Reviewing nanobody mutations against a YtkA-like domain

The target is a YtkA-like domain-containing protein from Alkalicoccobacillus.

Target sequence: MIVMKRNAYSLSLLLASTFLVLSACNSEQDAQMPVAEIIEVDIDIPESSPANETLSIPVQVTQGEEPVDDARDVVIEIWEYQDRENGSLEEAELQSDGIYQIEHEFGTDGIYLVQAHVTARDMHSMPTKPIIIGDVSEDDINAFNEAGGASSEEQGESNHHH

Starting nanobody, numbered sequentially along the chain: QVQLQESGGGLVQAGGSLRLSCAASGRTFRKFTMGWFRQAPGKEREFVAAINPFGRSTYDADSVKGRFAISRDNAKNTVYLQMNSLKPEDTAVYYCAALEIPRLPPDPDEYDYWGQGTQVTVSS

Predicted structure:
């Protein structure tokens, strides 16, 4: 009687029950462990900036709500639209709280792409953001946006097709 | 266009060491992730190690961690694989590979350029 009243636990059985406790764990066994949350990478740059001005490019790396201070690699690639082969790579330094930063000076007017290549927690993330530097015609901006914006440049390697 | 040429392979006793080199030609070497892969007879090509364009960040396969070390000298356009405590299981053709994306992938299908390979044979 009483034992049966403990059925919340007793099942305890669950315990049996116990079993079940284990089973509860086991009913999620397909969920072996799981998957850590993905890393998230945010490039904090304005939509536009003047040419010949040093711009700080902070990149925030998080997993869940926690900063990632031990990324294996944070590399910032910067190139002018349609000219990726002449772009630069810069290694970003951890500042604090999952923020990795470079300082960069854009020397000529144009549409630029900034891509953060982040390896952390055995994951890879490569977000890209555009930035307009100096005077760029509305027609050029519209053409860039109509071509898919930054996404058009992430896949621009013809050498990977054969 | 990049061309890669490995050297430094050979026959070595178990427990010994070898250093492989891979000379790269091309003006964009400094933008490349470099990797070492190996293939034993009858097996698929296996990841060994990779190094970022700056030479500071590396990724090693578990099977070689602590025994092998990848490095690079950008002034000489060369990547190296130092192999210590060699075992017969390390016997393979070793390939240098290059990828113009600053990631460290273990998947050989992500690498764009390959060398011809150098044989390493570890005898007991």
């Amino acid at each position: 009687m009483i034992v049966m009243k403990r059925n919340a636990y007793s099942l305890s059985l669950l315990l049996a029950s116990t079993f079940l406790v284990l089973s509860a764990c086991n009913s999620e066994q397909d969920a072996q462990m799981p998957v850590a949350e993905i890393i998230e990478v945010d490039i904090d740059i304005p939509e536009s900036s003047p040419a010949n001005e040093t711009l700080s490019i902070p990149v925030q790396v998080t997993q869940g709500e926690e900063p990632v201070d031990d990324a294996r690699d944070v590399v910032i690639e910067i190139w002018e639209y349609q000219d990726r082969e002449n772009g630069s790579l810069e290694e970003a330094e951890l500042q604090s709280d999952g923020i990795y930063q470079i300082e960069h000076e854009f020397g000529t007017d144009g549409i630029y792409l900034v891509q953060a290549h982040v390896t952390a927690r055995d994951m890879h993330s490569m977000p890209t953001k555009p930035i307009i530097i100096g005077d760029v015609s509305e027609d050029d901006i519209n053409a860039f946006n109509e071509a898919g914006g930054a996404s058009s440049e992430e896949q621009g390697e013809s050498n990977h097709h054969h | 266009q990049v061309q890669l040429q490995e050297s430094g392979g050979g026959l070595v006793q178990a427990g010994g060491s070898l250093r492989l080199s891979c000379a790269a030609s091309g003006r964009t070497f400094r933008k490349f992730t470099m990797g070492w892969f190996r293939q034993a007879p009858g097996k698929e090509r296996e990841f060994v190690a990779a190094i970022n364009p700056f030479g500071r960040s590396t990724y090693d396969a578990d099977s070689v961690k602590g025994r092998f070390a990848i490095s690079r000298d950008n002034a000489k356009n060369t990547v190296y694989l130092q192999m210590n405590s060699l075992k017969p299981e390390d016997t393979a053709v070793y390939y240098c590979a290059a990828l113009e994306i600053p990631r460290l992938p273990p998947d050989p299908d992500e690498y764009d350029y390959w060398g011809q390979g150098t044989q390493v044979t570890v005898s007991s």

All structures and outcomes described here are computed predictions, not laboratory measurements.

The first variant, F54R in CDR2, ranks lower than the starting design. It trades an aromatic ring for a flexible, charged side chain, but neither nanobody is placed reliably on the target, so contacts cannot explain the difference. F54 stays.

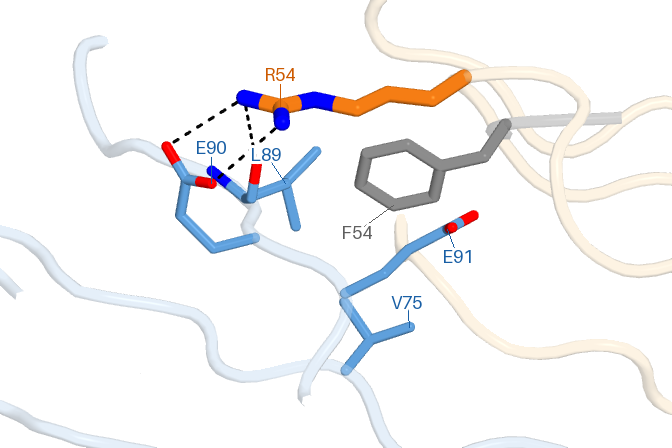
F54R is shown with target V75, L89, E90 and E91, with the old side chain gray, the new one orange and target residues blue. Only one of the repeated predictions is pictured each time, with dashes for its possible hydrogen bonds; only those that persist from model to model count as bonds in the text.

R103G, in CDR3, is predicted to bind far better and becomes the working design. The nanobody now has a defined pose, with G103 just grazing target D73, T119 and H124. Removing the bulky arginine probably lets the neighboring binder residues, P102 and L104, settle against the target's strands.

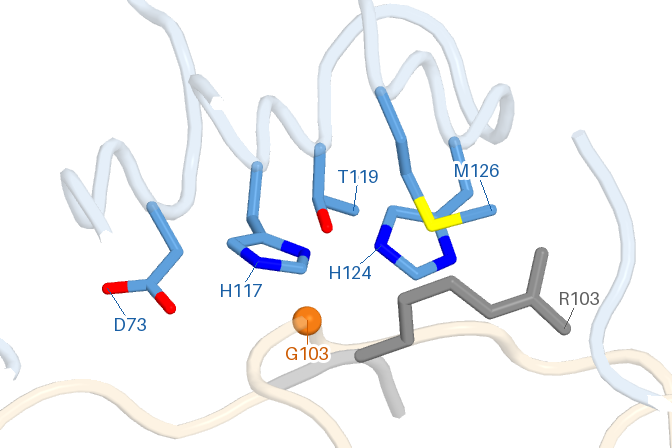
R103G is shown with target D73, H117, T119, H124 and M126.

N52D/P102W comes out far behind the working design in the prediction. Beforehand, CDR2's N52 hydrogen-bonds to target D73 and E91, while CDR3's P102 rests against target V75, L89 and H117. Afterward there is no reliable pose. Aspartate could repel the acids and tryptophan could crowd the proline's site, so either may be responsible.

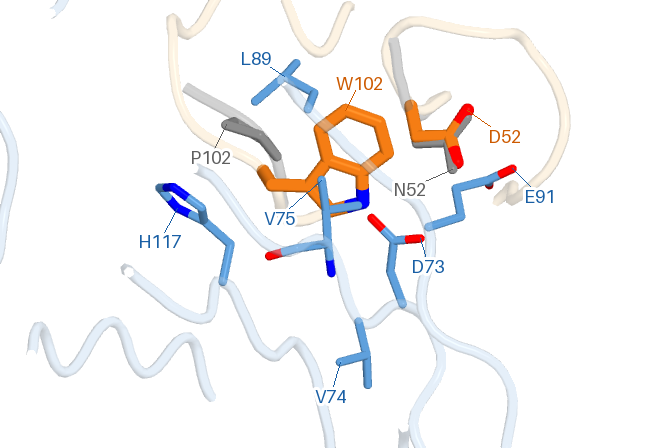
N52D/P102W is overlaid on the earlier pose beside target D73, V75, L89, E91 and H117.

G103S/P105K, both in CDR3, ranks about level with the working design and is not kept. Like glycine, S103 only skims the target. K105 leans on target H124 more than proline does, but binder I101 loses its packing there, and the P102 backbone and E110 lose their hydrogen bonds to it. A small side chain at 103 seems tolerable, at least in this pairing.

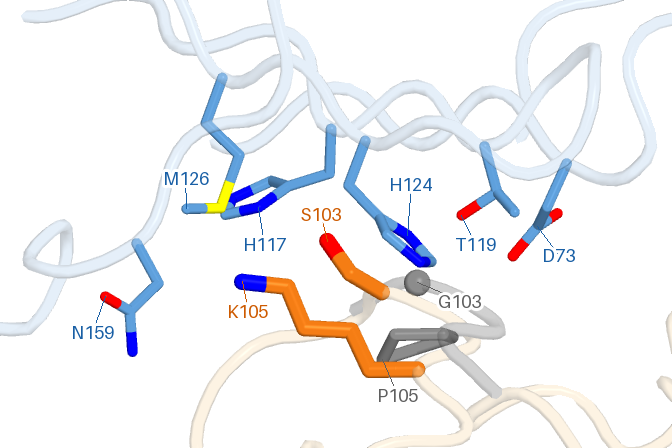
G103S/P105K appears with target D73, H117, T119, H124 and M126.

K31Q/R56K, spanning CDR1 and CDR2, underperforms in silico. Binder K31 hydrogen-bonds to the backbone of target loop residues E85 and G87 and lies against L89, whereas glutamine merely brushes L89. K56 still touches target E91 but lacks the arginine's salt bridge. Either loss could account for the decline.

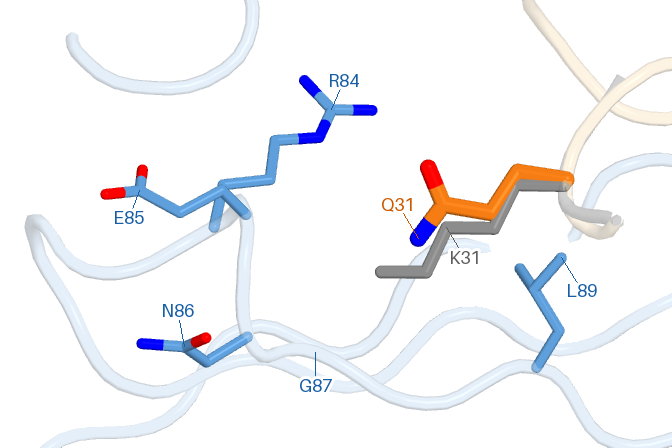
K31Q appears with target E85, G87 and L89.

The CDR3 pair L99W/P102G is predicted to bind far more weakly. Position 99 makes only glancing contact with either side chain. G102 gives up the proline's packing and its backbone hydrogen bond to target H124, retaining just a trace of contact with H117. Binder Y59, I101 and L104 lose interactions too. Removing the rigid ring plausibly loosens the loop, though L99W may contribute.

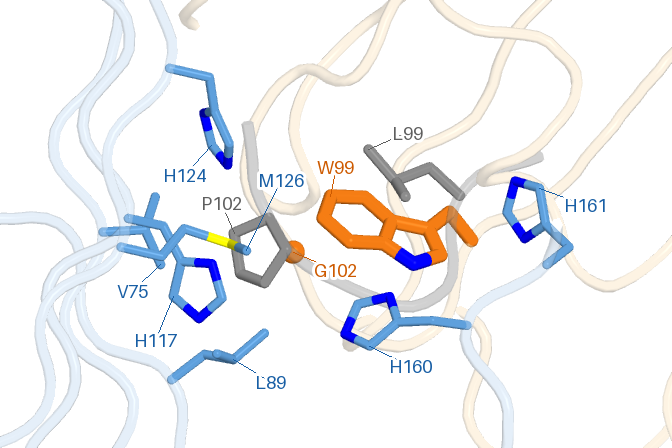
L99W/P102G is drawn with target V75, L89, H117, H124 and M126.

G103D/L104I, also in CDR3, ranks far lower. In the working design, L104 lies against target R72, D73 and T119 and makes a backbone hydrogen bond to T119; the variant cannot be placed with confidence. D103 would bring a negative charge near target D73, and isoleucine's branching close to the backbone may fit poorly, but these effects are not separated.

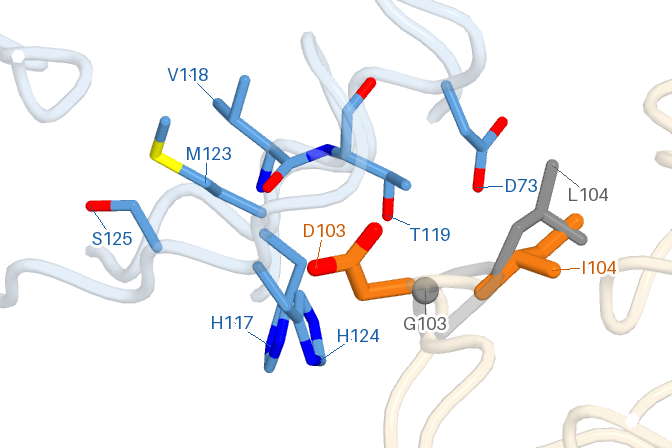
G103D/L104I is overlaid on the earlier pose near target D73, H117, T119 and H124.

E100R/P102W, in the same loop, is predicted to bind worse. Binder E100 contacts target H160, whereas R100 forms a salt bridge with target E77 while sitting near the like-charged R84. The pose shifts, and W102 lies against target R84, H117 and M126 instead of reaching V75 and L89. Binder R27 gains a hydrogen bond to target N86, but S57, Y59 and I101 lose interactions that the new arrangement apparently does not repay.

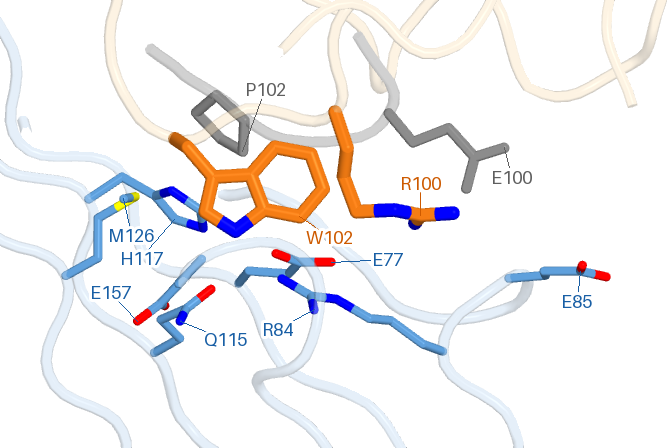
E100R/P102W is shown with target E77, R84, H117 and M126, with the old binder overlaid on the new pose.

Y59F/D112N, in CDR2 and CDR3, leaves the ranking essentially unchanged and is not carried forward. F59 keeps the ring against target R72 but loses the hydrogen bond to target D122, which suggests that the hydroxyl is dispensable. Position 112 scarcely reaches target H160 either way.

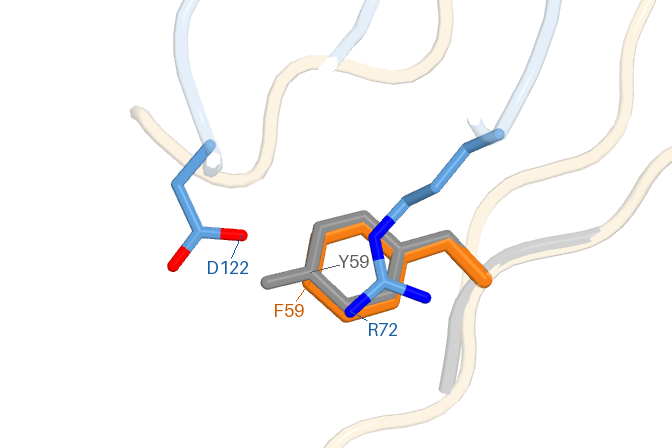
Y59F is drawn with target R72 and D122.

L104R, in CDR3, underperforms by a wide margin in silico. The arginine leaves the leucine's site on target R72, D73 and T119 for H124. CDR2 contacts also rearrange: binder T58 and Y59 gain hydrogen bonds to target R72 and D73, respectively, while N52 and S57 stop packing against D73 and Y59 lets go of D122. Although the site is polar, it seems to suit a compact hydrocarbon side chain better than a long charged one.

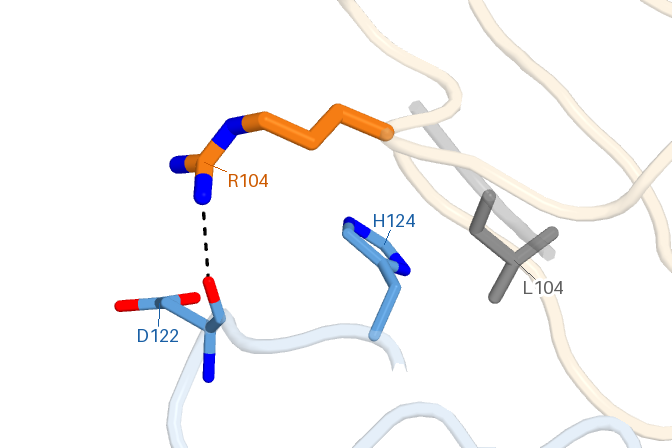
L104R is shown with target D122 and H124, with the old binder overlaid on the new pose.

N52P/S57D, in CDR2, comes out far behind in the prediction. Both original residues hydrogen-bond to target D73, and the variant has no dependable pose. Proline cannot donate a hydrogen bond and aspartate would set one acid against another, so either could spoil this patch.

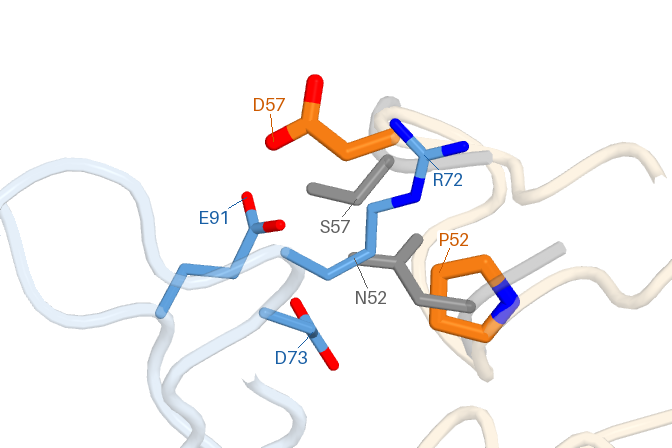
N52P/S57D appears with target R72, D73 and E91.

L104H, back in CDR3, is predicted to bind far worse. Histidine still meets target R72 and D73 but loses the packing and backbone hydrogen bond at T119, and binder N52 and S57 lose their hydrogen bonds to D73. As with L104R, the disturbance reaches CDR2, suggesting that leucine helps seat both loops.

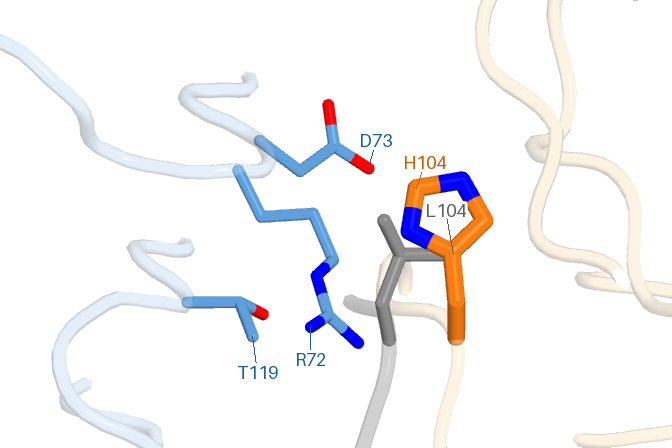
L104H appears with target R72, D73 and T119.

T33S/E100K, in CDR1 and CDR3, ranks higher and joins R103G in the working design. Position 33 has no consistent target contact before or after. K100 exchanges the glutamate's packing on target H160 for a faint touch on G156, and binder P106 now rests on target D122. These contacts do not clearly explain the gain. A more positive nanobody may suit this acidic target, but neither mutation is tested alone.

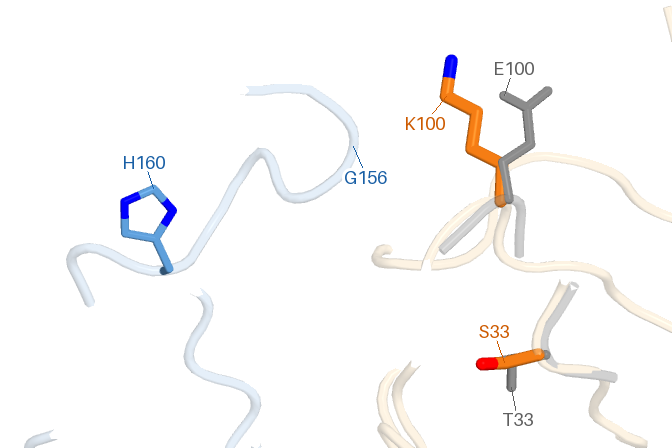
T33S/E100K is drawn with target G156 and H160.

P102W, now on its own, ranks far below the new working design. The proline's fit against target V75, L89 and H117 gives way to an uncertain pose. Tryptophan is therefore enough to cause a large predicted loss, probably through its bulk, the loss of proline's backbone constraint, or both.

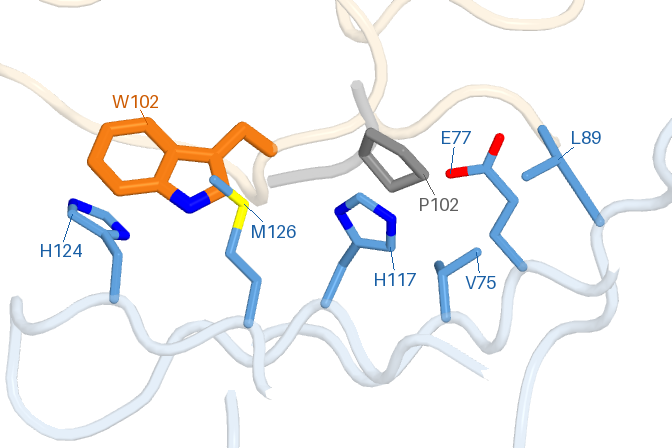
P102W is drawn with target V75, L89, H117 and H124.

The CDR2 variant S57K/Y59S is predicted to bind more weakly. K57 stays against target D73 but loses serine's hydrogen bond, despite its complementary charge. S59 keeps contact with target R72 and loses D122. Since Y59F is tolerated in its pairing, the missing ring or the change at 57 is a likelier cause than the lost bond to D122.

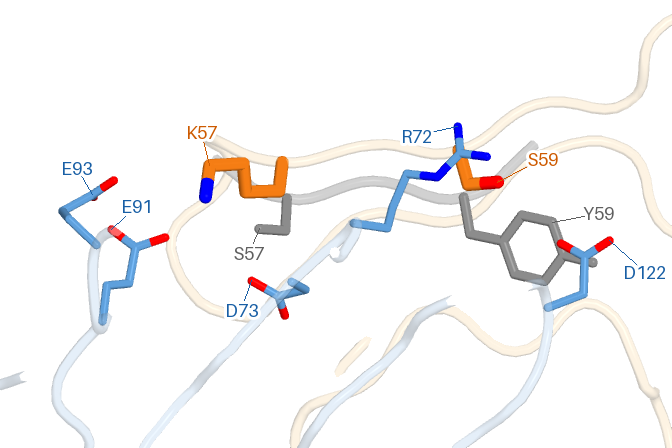
S57K/Y59S is shown with target R72, D73 and D122.

P102M, in CDR3, underperforms heavily in silico. Methionine is hydrophobic and more adaptable than tryptophan, yet no reliable pose replaces the proline's packing on target V75, L89 and H117. This points to a need for proline's compact, rigid shape beyond hydrophobicity alone.

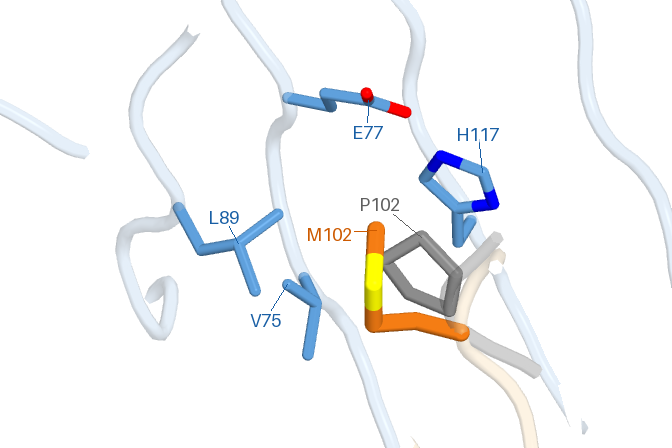
P102M is shown with target V75, E77, L89 and H117.

R56L, in CDR2, comes out behind in the prediction. Leucine touches target E91 but cannot form arginine's salt bridge, and a new hydrogen bond from binder S57 to E91 does not make up the difference. Together with K31Q/R56K, this suggests that the salt bridge is worth keeping.

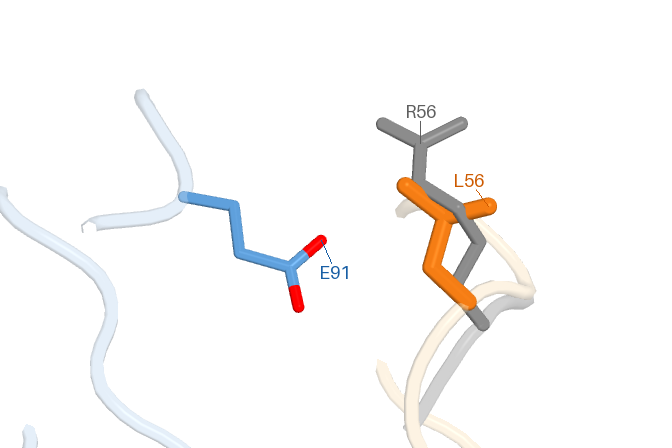
R56L appears beside target E91.

The best design overall is T33S/E100K/R103G. It ranks far higher than the start, and its predicted interface carries moderate confidence.

Final sequence: QVQLQESGGGLVQAGGSLRLSCAASGRTFRKFSMGWFRQAPGKEREFVAAINPFGRSTYDADSVKGRFAISRDNAKNTVYLQMNSLKPEDTAVYYCAALKIPGLPPDPDEYDYWGQGTQVTVSS

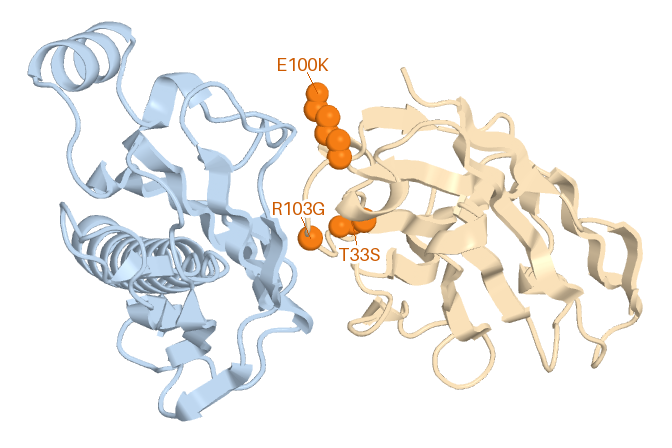
The final complex is shown with the target pale blue, the binder pale orange and the side chains that differ from the start as orange spheres.

Against this target, the predictions favor a CDR3 that lies close along the strands: proline at 102 against target V75, L89 and H117, a very small residue at 103, and leucine at 104 against target R72, D73 and T119. Binder I101, P106 and E110 extend the contact around target D122, H124 and M126, though none is mutated here. Binder S33 and K100 are favored as a pair.

In CDR2, the predictions favor small, neutral hydrogen-bond donors at 52 and 57 facing target D73, arginine at 56 for target E91, and an aromatic ring at 59 against target R72. Binder F54 covers target V75, L89, E90 and E91 in the final model, with P53 also on L89, while K31 in CDR1 reaches the backbone of the nearby target loop. The changes to avoid are replacing P102 or L104, placing arginine at 54 or 103, and giving up the R56 salt bridge. Acidic residues at 52, 57 or 103, all near target D73, also look unfavorable, although that evidence comes only from paired mutations.